Reshaping a nanobody against a Bacillus mycoides head-tail connector protein

The target is the head-tail connector protein of Bacillus mycoides: MKDMLLQDVKSRLRITWDDEDAQLIKTIERGKAYLQNLCGTSFSFEQEDQVKQLLIERCRYEYNNALEDFEKNFRGELQRFIIDAALKERSKNETIQRNIS

The starting nanobody, numbered sequentially along its chain: EVQLVESGGGLVQPGGSLRLSCAASGRTSSIKTSAWFRQAPGQEREFVAGILSSGILTLYADSVRGRFTNSRDNSKNTLYLQMNSLRAEDTAVYYCAASETSTLAATLYPEALDYWGQGTLVTVSS

Predicted starting complex, target first:
């Protein structure tokens, strides 16, 4: 799980060396926390989906000392991601409320 | 304790512009997210915009995207809503709200916001 995501990030960055792996793992964990905190929910990051793409791109921006540009450049994608995640969570809550008296 | 006070509401013609302000006081350093909501008579409060305290990442309701700009001046503890190309359906009492959580998605839900202003009326009428 962690190894696959680390390899995906390294592939995106075209990194073939291992001596930055500890730093990249921390970058990944910060990215996971960032995305989960924005939405107030947890993700596995195992699926080839929007949240995994956003994580990988955030890692790329941080690695290249450009993190301050990530939110600006991905503003539309982040808005869509956050709204979609919130709507999915609300739909689950409404189903649960309907099924529980 | 945080207090929020909205200002800048008024009467404006369709197509016009208006800028709302929300001044925060008290424990303002605890605020992590802020939002604008609006409420027309007989309707529930409707999400308009949300913003992180950093001022960079914002969310907008589809009905206002491209016309409204949510921004923040942290040196003045003030949240702004620039409203352009106003329409009659924008008529509402506009509320400023804030939360101590950094969960931007929570700004979509009125029940998740900790602090509320008393509102400022915006009327768009020809």
């Amino acid at each position: 799980m962690k190894d696959m995501l680390l390899q995906d990030v390294k592939s995106r960055l075209r990194i073939t060396w291992d001596d930055e792996d500890a730093q990249l793992i921390k970058t990944i964990e910060r990215g996971k926390a960032y995305l989960q905190n924005l939405c107030g929910t947890s993700f596995s990051f195992e699926q080839e989906d929007q949240v995994k793409q956003l994580l990988i791109e955030r890692c790329r921006y941080e690695y290249n000392n450009a993190l301050e540009d990530f939110e600006k450049n991905f503003r539309g994608e982040l808005q869509r991601f956050i709204i979609d995640a919130a709507l999915k969570e609300r739909s689950k809550n409404e189903t649960i409320q309907r099924n529980i008296s | 304790e945080v207090q929020l006070v909205e200002s800048g509401g008024g009467l404006v013609q369709p197509g016009g512009s208006l800028r709302l302000s929300c001044a925060a006081s008290g424990r303002t350093s605890s605020i992590k997210t802020s939002a604008w909501f609006r409420q027309a008579p007989g309707q529930e409060r409707e999400f308009v915009a949300g913003i992180l305290s950093s001022g960079i990442l914002t969310l907008y309701a589809d009905s206002v995207r491209g016309r409204f700009t949510n921004s923040r001046d942290n040196s003045k503890n003030t949240l702004y809503l620039q409203m352009n190309s106003l329409r009659a359906e924008d008529t509402a009492v506009y509320y400023c709200a804030a939360s101590e959580t950094s969960t931007l998605a929570a700004t979509l839900y009125p029940e998740a916001l900790d602090y509320w202003g008393q509102g400022t009326l915006v009327t768009v009428s020809s």

Every structure and effect here is computed, by comparing predicted interfaces, and none is measured.

Round 1 changes Thr103 to Ile in the binder's CDR3. The threonine hydrogen-bonds to the backbone of target Asn37 and rests against Cys39. The substitution renders the binder neither more nor less potent in prediction, so the start remains the reference, the design to beat. Isoleucine loses the bond but lies against target Cys39 and Gly40, which may compensate.

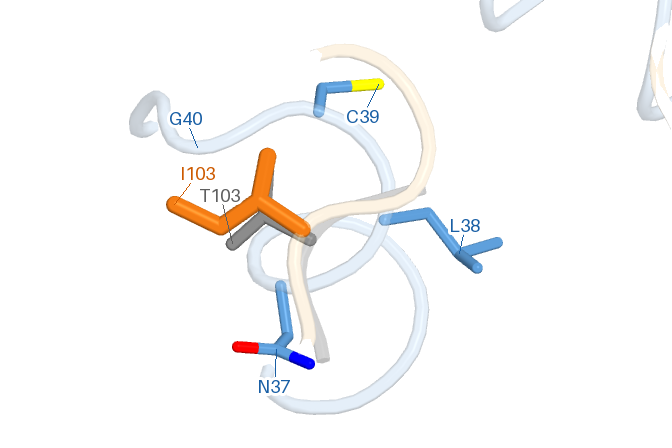
Thr103 to Ile near target Asn37, Cys39 and Gly40, with the old side chain gray, the new one orange and target residues blue. The close-ups each come from a single predicted structure, whose polar contacts are dashed; the description keeps to bonds found in a majority of the models.

Round 2 changes the same Thr103 to Tyr. Once it is introduced, the nanobody becomes a far weaker predicted binder, with no reliable placement on the target. The ring is probably too bulky for a spot so close to the target backbone.

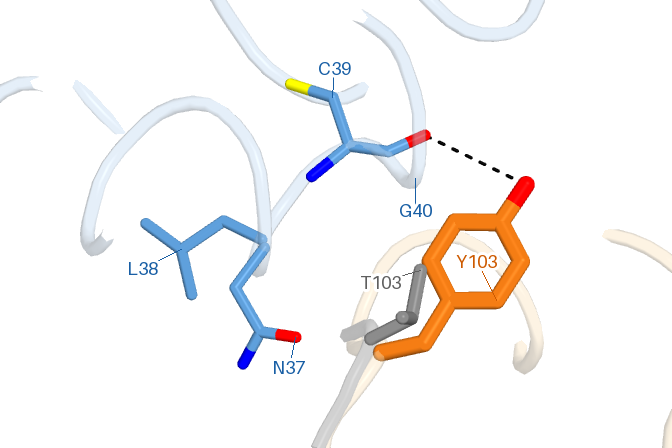
Thr103 to Tyr beside target Asn37, Leu38, Cys39 and Gly40.

Round 3 makes Ala105 to Asn, Leu108 to Lys, Tyr109 to Arg and Glu111 to Ile. Ala105 bonds backbone to backbone with target Leu38, while the others meet target Ile83, Ala86 and Arg90, respectively. If you make these substitutions, predicted binding goes down sharply, and the complex becomes uncertain. Crowding at 105 or added charge near nonpolar surface could be responsible.

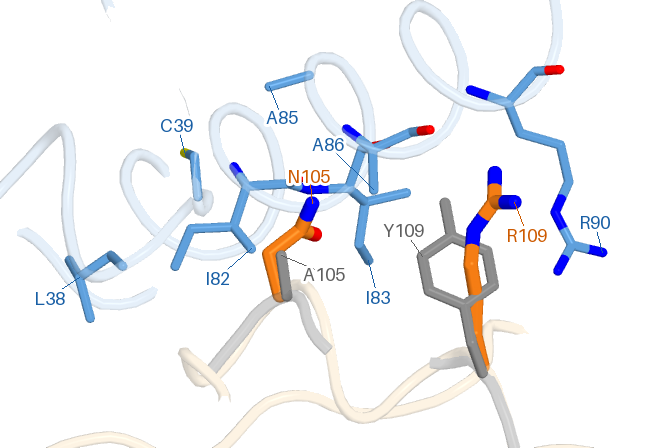
Tyr109 to Arg and Ala105 to Asn, overlaid on the reference pose near target Leu38, Cys39, Ala86 and Arg90.

Round 4 changes Leu52 to Asn in CDR2, where leucine only grazes target Leu38. Binding-wise, the variant is predicted to be improved, and it becomes the reference. Asn52 lightly touches target Glu71 and binder Ser102 gains a hydrogen bond to target Asn37, although the Tyr109 contact with target Ala86 and the Glu111 salt bridge to target Arg90 disappear. An amide plausibly suits the acidic neighbor better than leucine does.

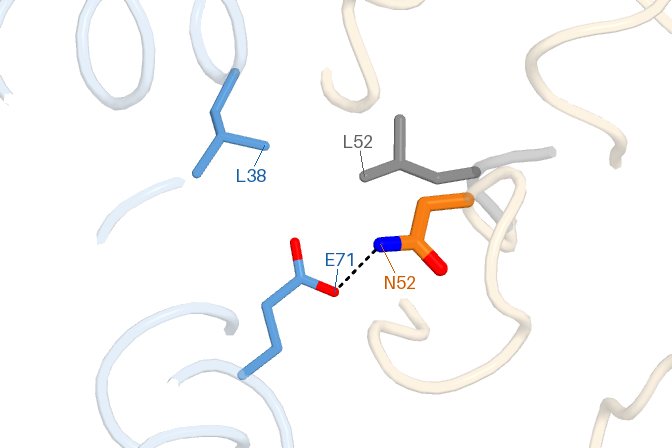
Leu52 to Asn with target Leu38 and Glu71.

Round 5 makes Ile56 to Lys, Leu57 to Tyr, Leu59 to Phe and Tyr109 to Ile. Ile56 lies against target Glu71 and Lys72, Leu57 among Leu38, Glu71, Arg75 and Leu78, and Leu59 against Gln79 and Ile82. Tyr109 bonds to the target's Ala86 backbone. Under these substitutions, predicted binding is much worse, with no dependable pose. Aromatic rings may overfill the places where the leucines fit.

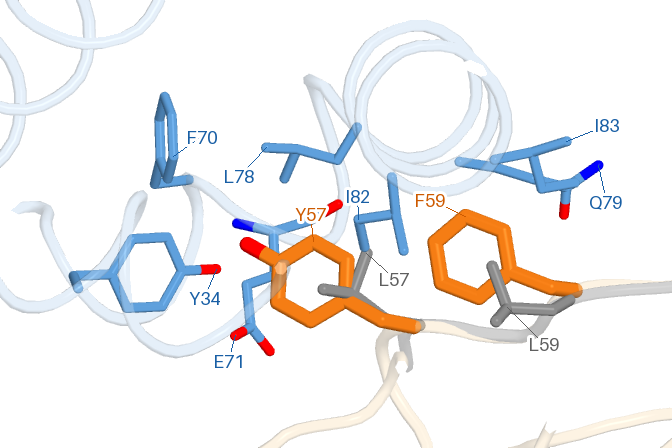
Leu57 to Tyr and Leu59 to Phe, overlaid on the reference pose near target Glu71, Leu78, Gln79 and Ile82.

Round 6 makes Asn52 to Asp, Ser54 to Arg, Ser102 to Asp and Leu104 to Phe. The first two skim target Glu71, Ser102 bonds to target Asn37, and Leu104 touches target Ile82 and the Leu38 backbone. The set renders the binder far less potent in the model. Arg54 forms a salt bridge with target Glu71, but the pose shifts and Leu57 loses target Arg75 and Leu78. The new ion pair apparently cannot pay for the disturbed packing.

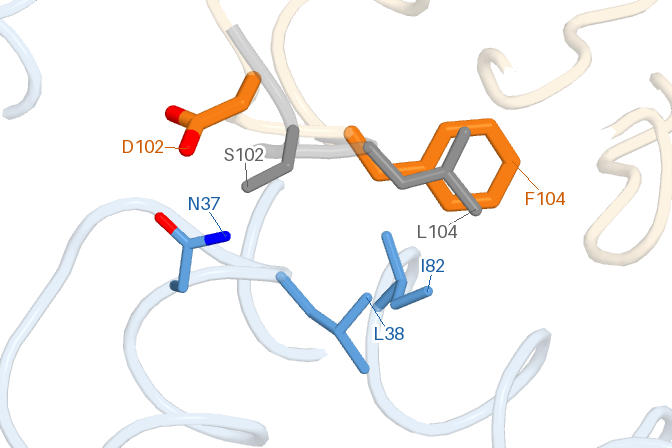
Leu104 to Phe and Ser102 to Asp with target Asn37, Leu38 and Ile82.

Round 7 makes Asn52 to Arg, Ile56 to Lys, Leu57 to His and Ala105 to Trp. The first three all border target Glu71, and Ala105 sits against target Cys39. Once these are introduced, the nanobody is expected to be a much weaker binder, and it finds no convincing pose. Losing the nonpolar Leu57 and forcing tryptophan into an alanine's space are both plausible causes.

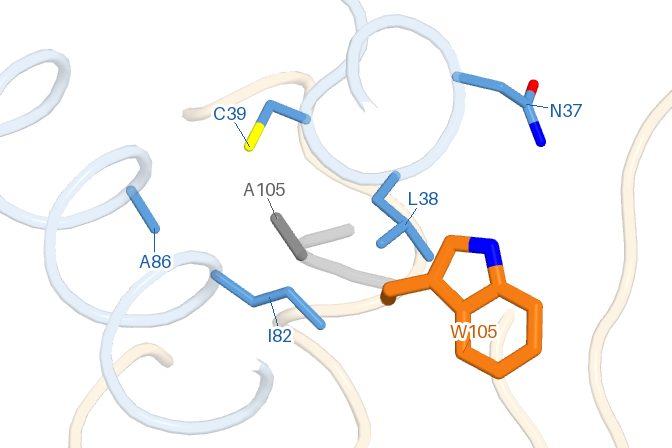
Ala105 to Trp near target Leu38, Cys39, Ile82 and Ala86.

Round 8 makes Ser54 to Asp, Thr101 to Ser, Thr103 to Ser and Ala112 to Gly. Ser54 brushes target Glu71, Thr103 bonds to target Asn37, and the other two have no lasting contact. If you make this set, predicted binding goes down. Ser103 bonds to the target backbone at Cys39 and Gly40 instead, and Ser102 and Tyr109 lose their hydrogen bonds. Asp54 also sits near target Glu71, where like charges probably repel.

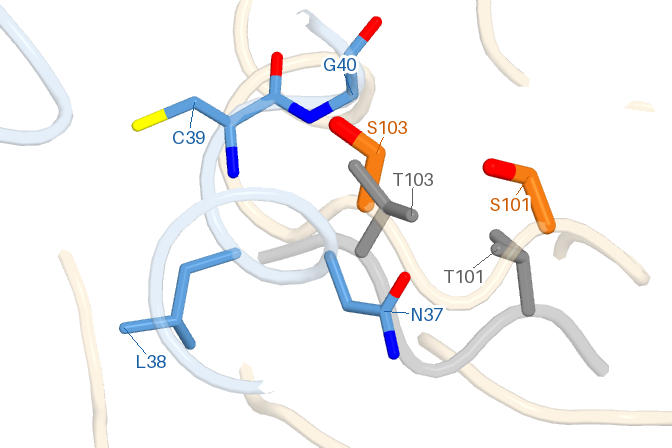
Thr103 to Ser and Thr101 to Ser with target Asn37, Cys39 and Gly40.

Round 9 makes Asn52 to Ser, Thr58 to Pro, Thr103 to Ser and Leu113 to Met. Asn52 and Thr58 lightly touch target Glu71 and Gln79, Thr103 bonds to target Asn37, and Leu113 has no regular partner. Binding-wise, the modelled variant is badly impaired. Pro58 gains a backbone bond to target Gln79, but Ser52 and Leu57 lose target Glu71 and Ser103 makes only glancing contact, which may loosen both loops.

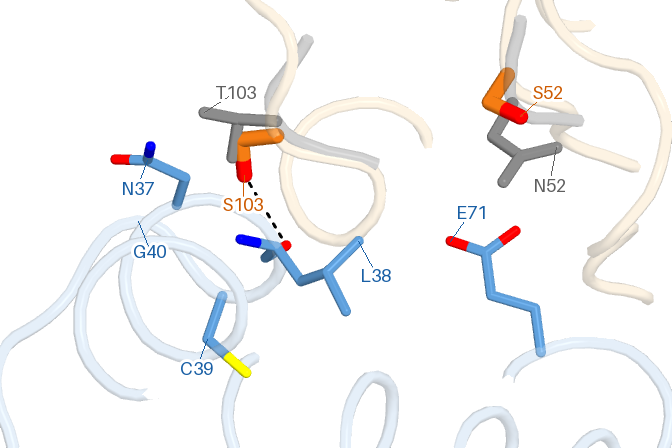
Thr103 to Ser and Asn52 to Ser with target Asn37, Cys39 and Glu71.

Round 10 changes only Ser102 to Asp, at the serine that hydrogen-bonds to target Asn37. Under this substitution, predicted binding is worse. Asp102 still reaches target Asn37 through a backbone bond, so the contacts offer little explanation.

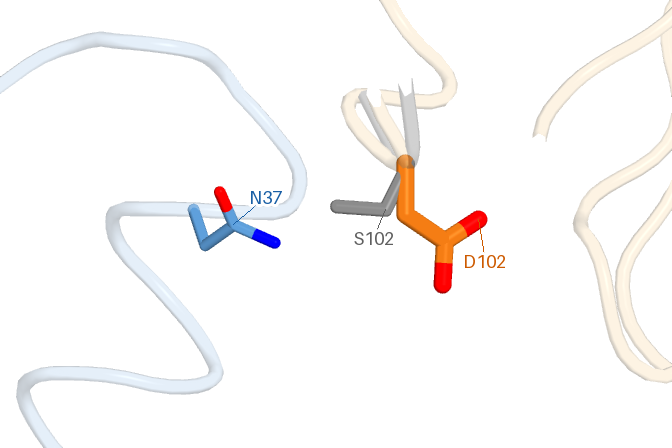
Ser102 to Asp beside target Asn37.

Round 11 makes Ser54 to Asn, Leu104 to Tyr, Ala105 to Leu and Tyr109 to Leu. Ser54 skims target Glu71, Leu104 and Ala105 bond to the target's Leu38 backbone, and Tyr109 to that of Ala86. The combination renders the binder far less potent in prediction, without a trustworthy pose. Larger side chains at 104 and 105 may keep the backbones from meeting.

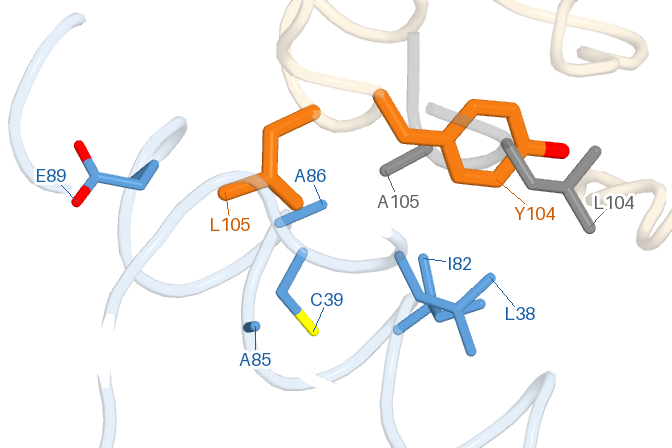
Ala105 to Leu and Leu104 to Tyr, overlaid on the reference pose near target Leu38, Cys39, Ile82 and Ala86.

Round 12 makes Asn52 to Gln, Thr101 to Ser, Thr103 to Ser and Ala106 to Ser. Of these, only Asn52 and Thr103 reach the target, at Glu71 and Asn37. Once the set is introduced, the nanobody becomes a far weaker predicted binder. Gln52 grazes target Leu38 and Ser103 bonds to the target's Gly40 backbone. Giving up the original partners may matter, though it hardly explains so large a drop.

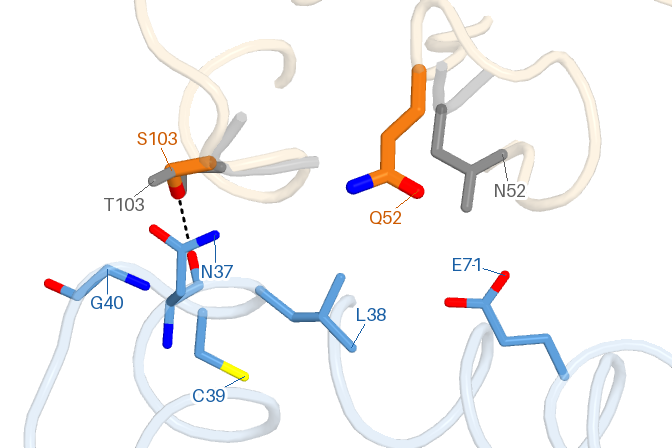
Thr103 to Ser and Asn52 to Gln with target Asn37, Leu38, Gly40 and Glu71.

Round 13 makes Asn52 to Pro, Ile56 to Leu, Ser102 to Lys and Tyr109 to Phe. The first two touch target Glu71, while Ser102 and Tyr109 bond to target Asn37 and Ala86. If you make these substitutions, predicted binding stays put, as does the reference. Phe109 lies against target Ala86, Leu87 and Arg90, Leu56 makes a backbone bond to target Glu71, and the Glu111 salt bridge returns. These gains seem to offset lost bonds to target Asn37.

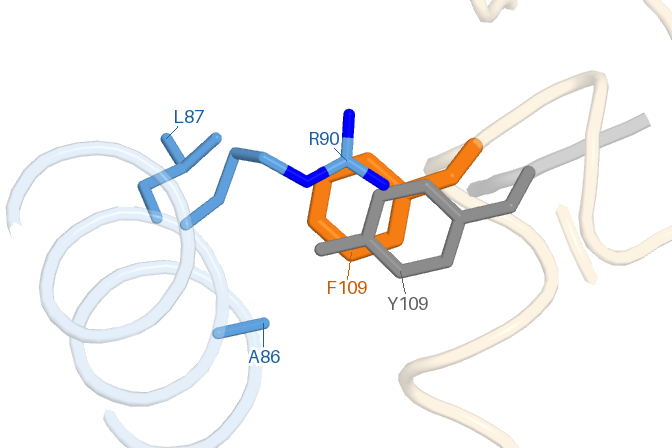
Tyr109 to Phe with target Ala86, Leu87 and Arg90.

Round 14 makes Thr58 to Val, Glu100 to Arg, Thr103 to Asn and Leu108 to Phe. Thr58 skims target Gln79, Glu100 has no stable partner, Thr103 bonds to target Asn37, and Leu108 grazes target Ala86 and Arg90. Binding-wise, the variant is predicted to be improved, and all four carry into the new reference. Val58 and Ile56 gain backbone bonds to target Gln79 and Arg75, Asn103 pairs backbones with target Asn37, and Phe108 covers target Ala86. Ser102 loses its bond, but both loops appear better seated, with no single substitution separable as the cause.

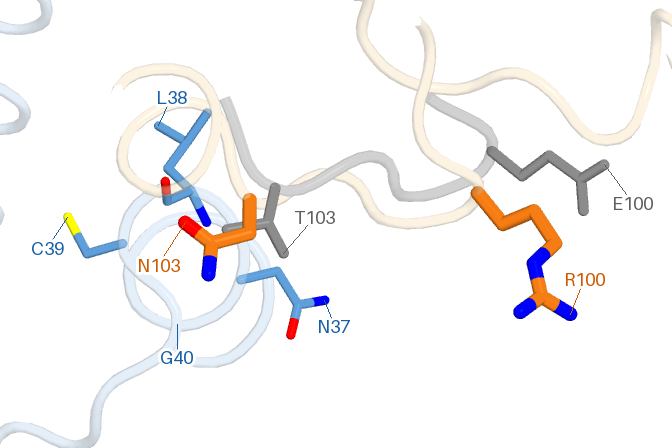
Thr103 to Asn and Glu100 to Arg with target Asn37, Leu38 and Cys39.

Round 15 makes Ser54 to Gly, Ile56 to Leu, Leu57 to Lys and Leu104 to Trp. Ser54 now hydrogen-bonds to target Glu71, Ile56 lies alongside it, and the leucines contact target Leu78 and Ile82. Under these substitutions, predicted binding is far worse and the pose is unresolved. Lysine would bring a charge into a nonpolar site beside target Arg75, and tryptophan may crowd 104.

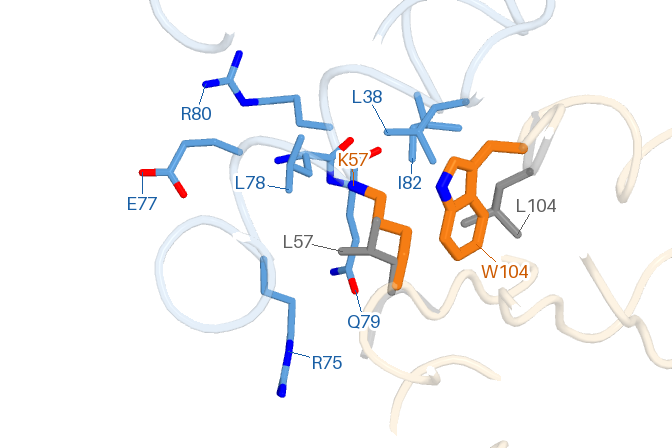
Leu57 to Lys and Leu104 to Trp, overlaid on the reference pose near target Leu38, Arg75, Leu78 and Ile82.

Round 16 makes Ile56 to Arg, Leu59 to Val, Phe108 to Trp and Tyr109 to Asn. Ile56 meets target Glu71, Lys72 and Arg75, Leu59 meets target Gln79 and Ile83, and both aromatics reach target Ala86. The set renders the binder much less potent in the model. Val59 and Trp108 keep their partners, but Asn109 disengages and Arg56 retains only target Glu71, perhaps repelled by the neighboring positive charges.

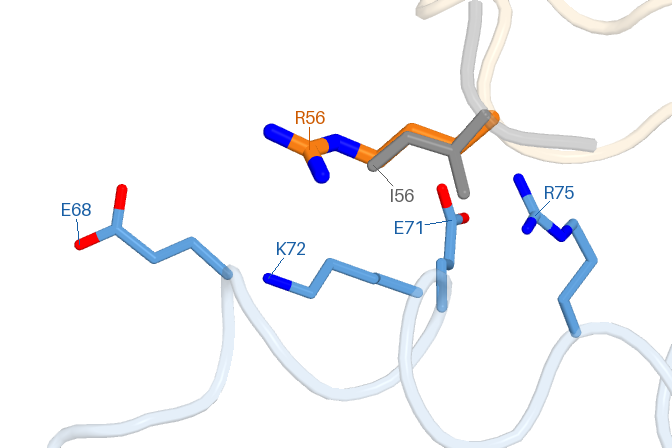
Ile56 to Arg with target Glu68, Glu71, Lys72 and Arg75.

Round 17 makes Asn52 to Ser, Ser54 to Asn, Asn103 to Ser and Ala106 to Gly. Asn52 and Ser54 both bond to target Glu71, Asn103 contacts target Asn37 and Cys39, and Ala106 has no persistent contact. Once these are introduced, the nanobody becomes a weaker predicted binder. Asn54 keeps its bond and Tyr109 gains target Arg90, but Ser52 loses target Glu71 and Ser103 loses target Cys39. Serine may be too short at both places.

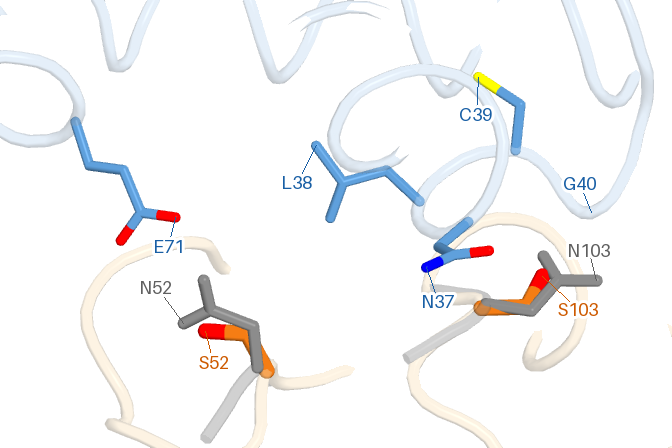
Asn103 to Ser and Asn52 to Ser with target Asn37, Cys39 and Glu71.

Round 18 makes Ser102 to Thr, Asn103 to Lys, Ala105 to Phe and Tyr109 to Asp. Ser102 grazes target Asn37, while the others bond to the target backbone at Asn37, Leu38 and Ala86. If you make this set, predicted binding goes down steeply. Phe105 keeps its backbone bond, so bulk there need not break it, but Lys103 and Asp109 lose theirs, which may contribute.

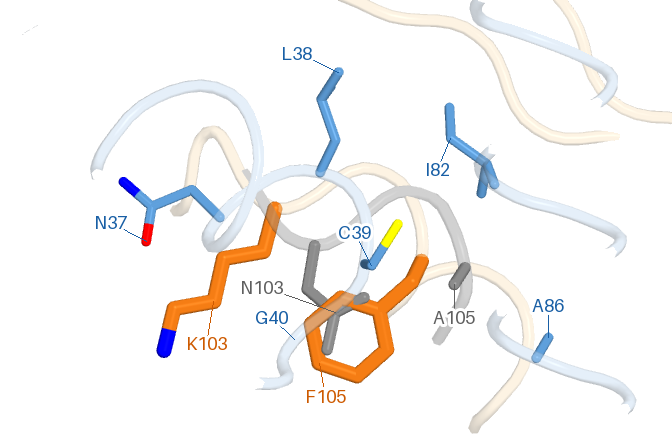
Ala105 to Phe and Asn103 to Lys with target Asn37, Leu38, Cys39 and Gly40.

Round 19 makes Ser54 to Thr, Ile56 to Val, Ser102 to Asp and Tyr109 to Arg. Ser54 bonds to target Glu71, Ile56 meets target Glu71, Lys72 and Arg75, Ser102 brushes target Asn37 and Leu38, and Tyr109 bonds to target Ala86. Binding-wise, the variant is predicted to be improved, and it becomes the reference. The first three keep their contacts and Arg109 has no consistent partner, so the contacts do not explain the gain. Asp102, unfavorable alone in round 10, may be tolerated now that the serine's bond is already gone, or its cost may be masked.

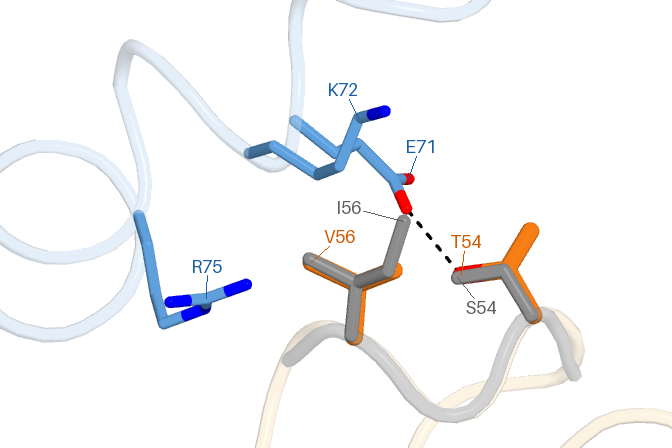
Ile56 to Val and Ser54 to Thr with target Glu71, Lys72 and Arg75.

This is the best design overall, combining rounds 4, 14 and 19. It has a confidently modelled interface and is predicted to bind far better than the start: EVQLVESGGGLVQPGGSLRLSCAASGRTSSIKTSAWFRQAPGQEREFVAGINSTGVLVLYADSVRGRFTNSRDNSKNTLYLQMNSLRAEDTAVYYCAASRTDNLAATFRPEALDYWGQGTLVTVSS

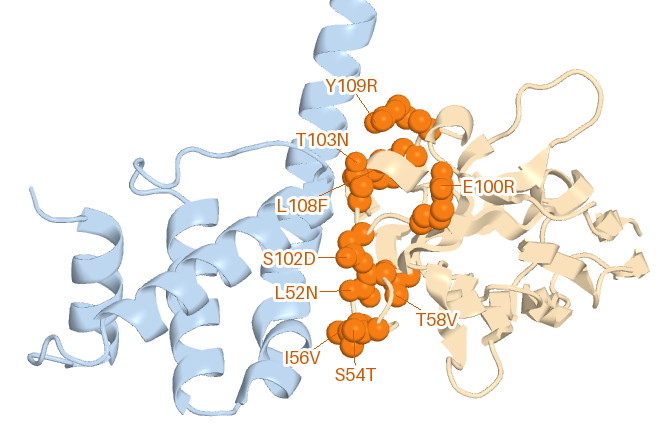
The whole final complex, with the target pale blue, the binder pale orange and side chains that differ from the start as orange spheres.

The predictions favor a CDR2 that follows the target helix from Glu71 to Ile83. That means neutral hydrogen-bond donors at binder 52 and 54 for target Glu71, and aliphatic side chains from 56 to 59, with backbone bonds to target Arg75 and Gln79. Leu57, nestled against target Leu38 and Leu78, looks especially worth keeping, although it is only ever replaced alongside other residues.

In CDR3, the predictions favor backbone bonds from binder 103 to 105 onto target Asn37 and Leu38. A mid-sized residue suits 103, with leucine at 104 against target Ile82, alanine at 105 against target Cys39, and phenylalanine at 108 over target Ala86. The Tyr109 bond and Glu111 salt bridge appear dispensable.

The clearest thing to avoid is tyrosine at 103. Serine there, charges at 54 or 56, and larger residues at 104 or 105 appear only in variants with weaker predicted binding, but always in combination, so those warnings are less certain.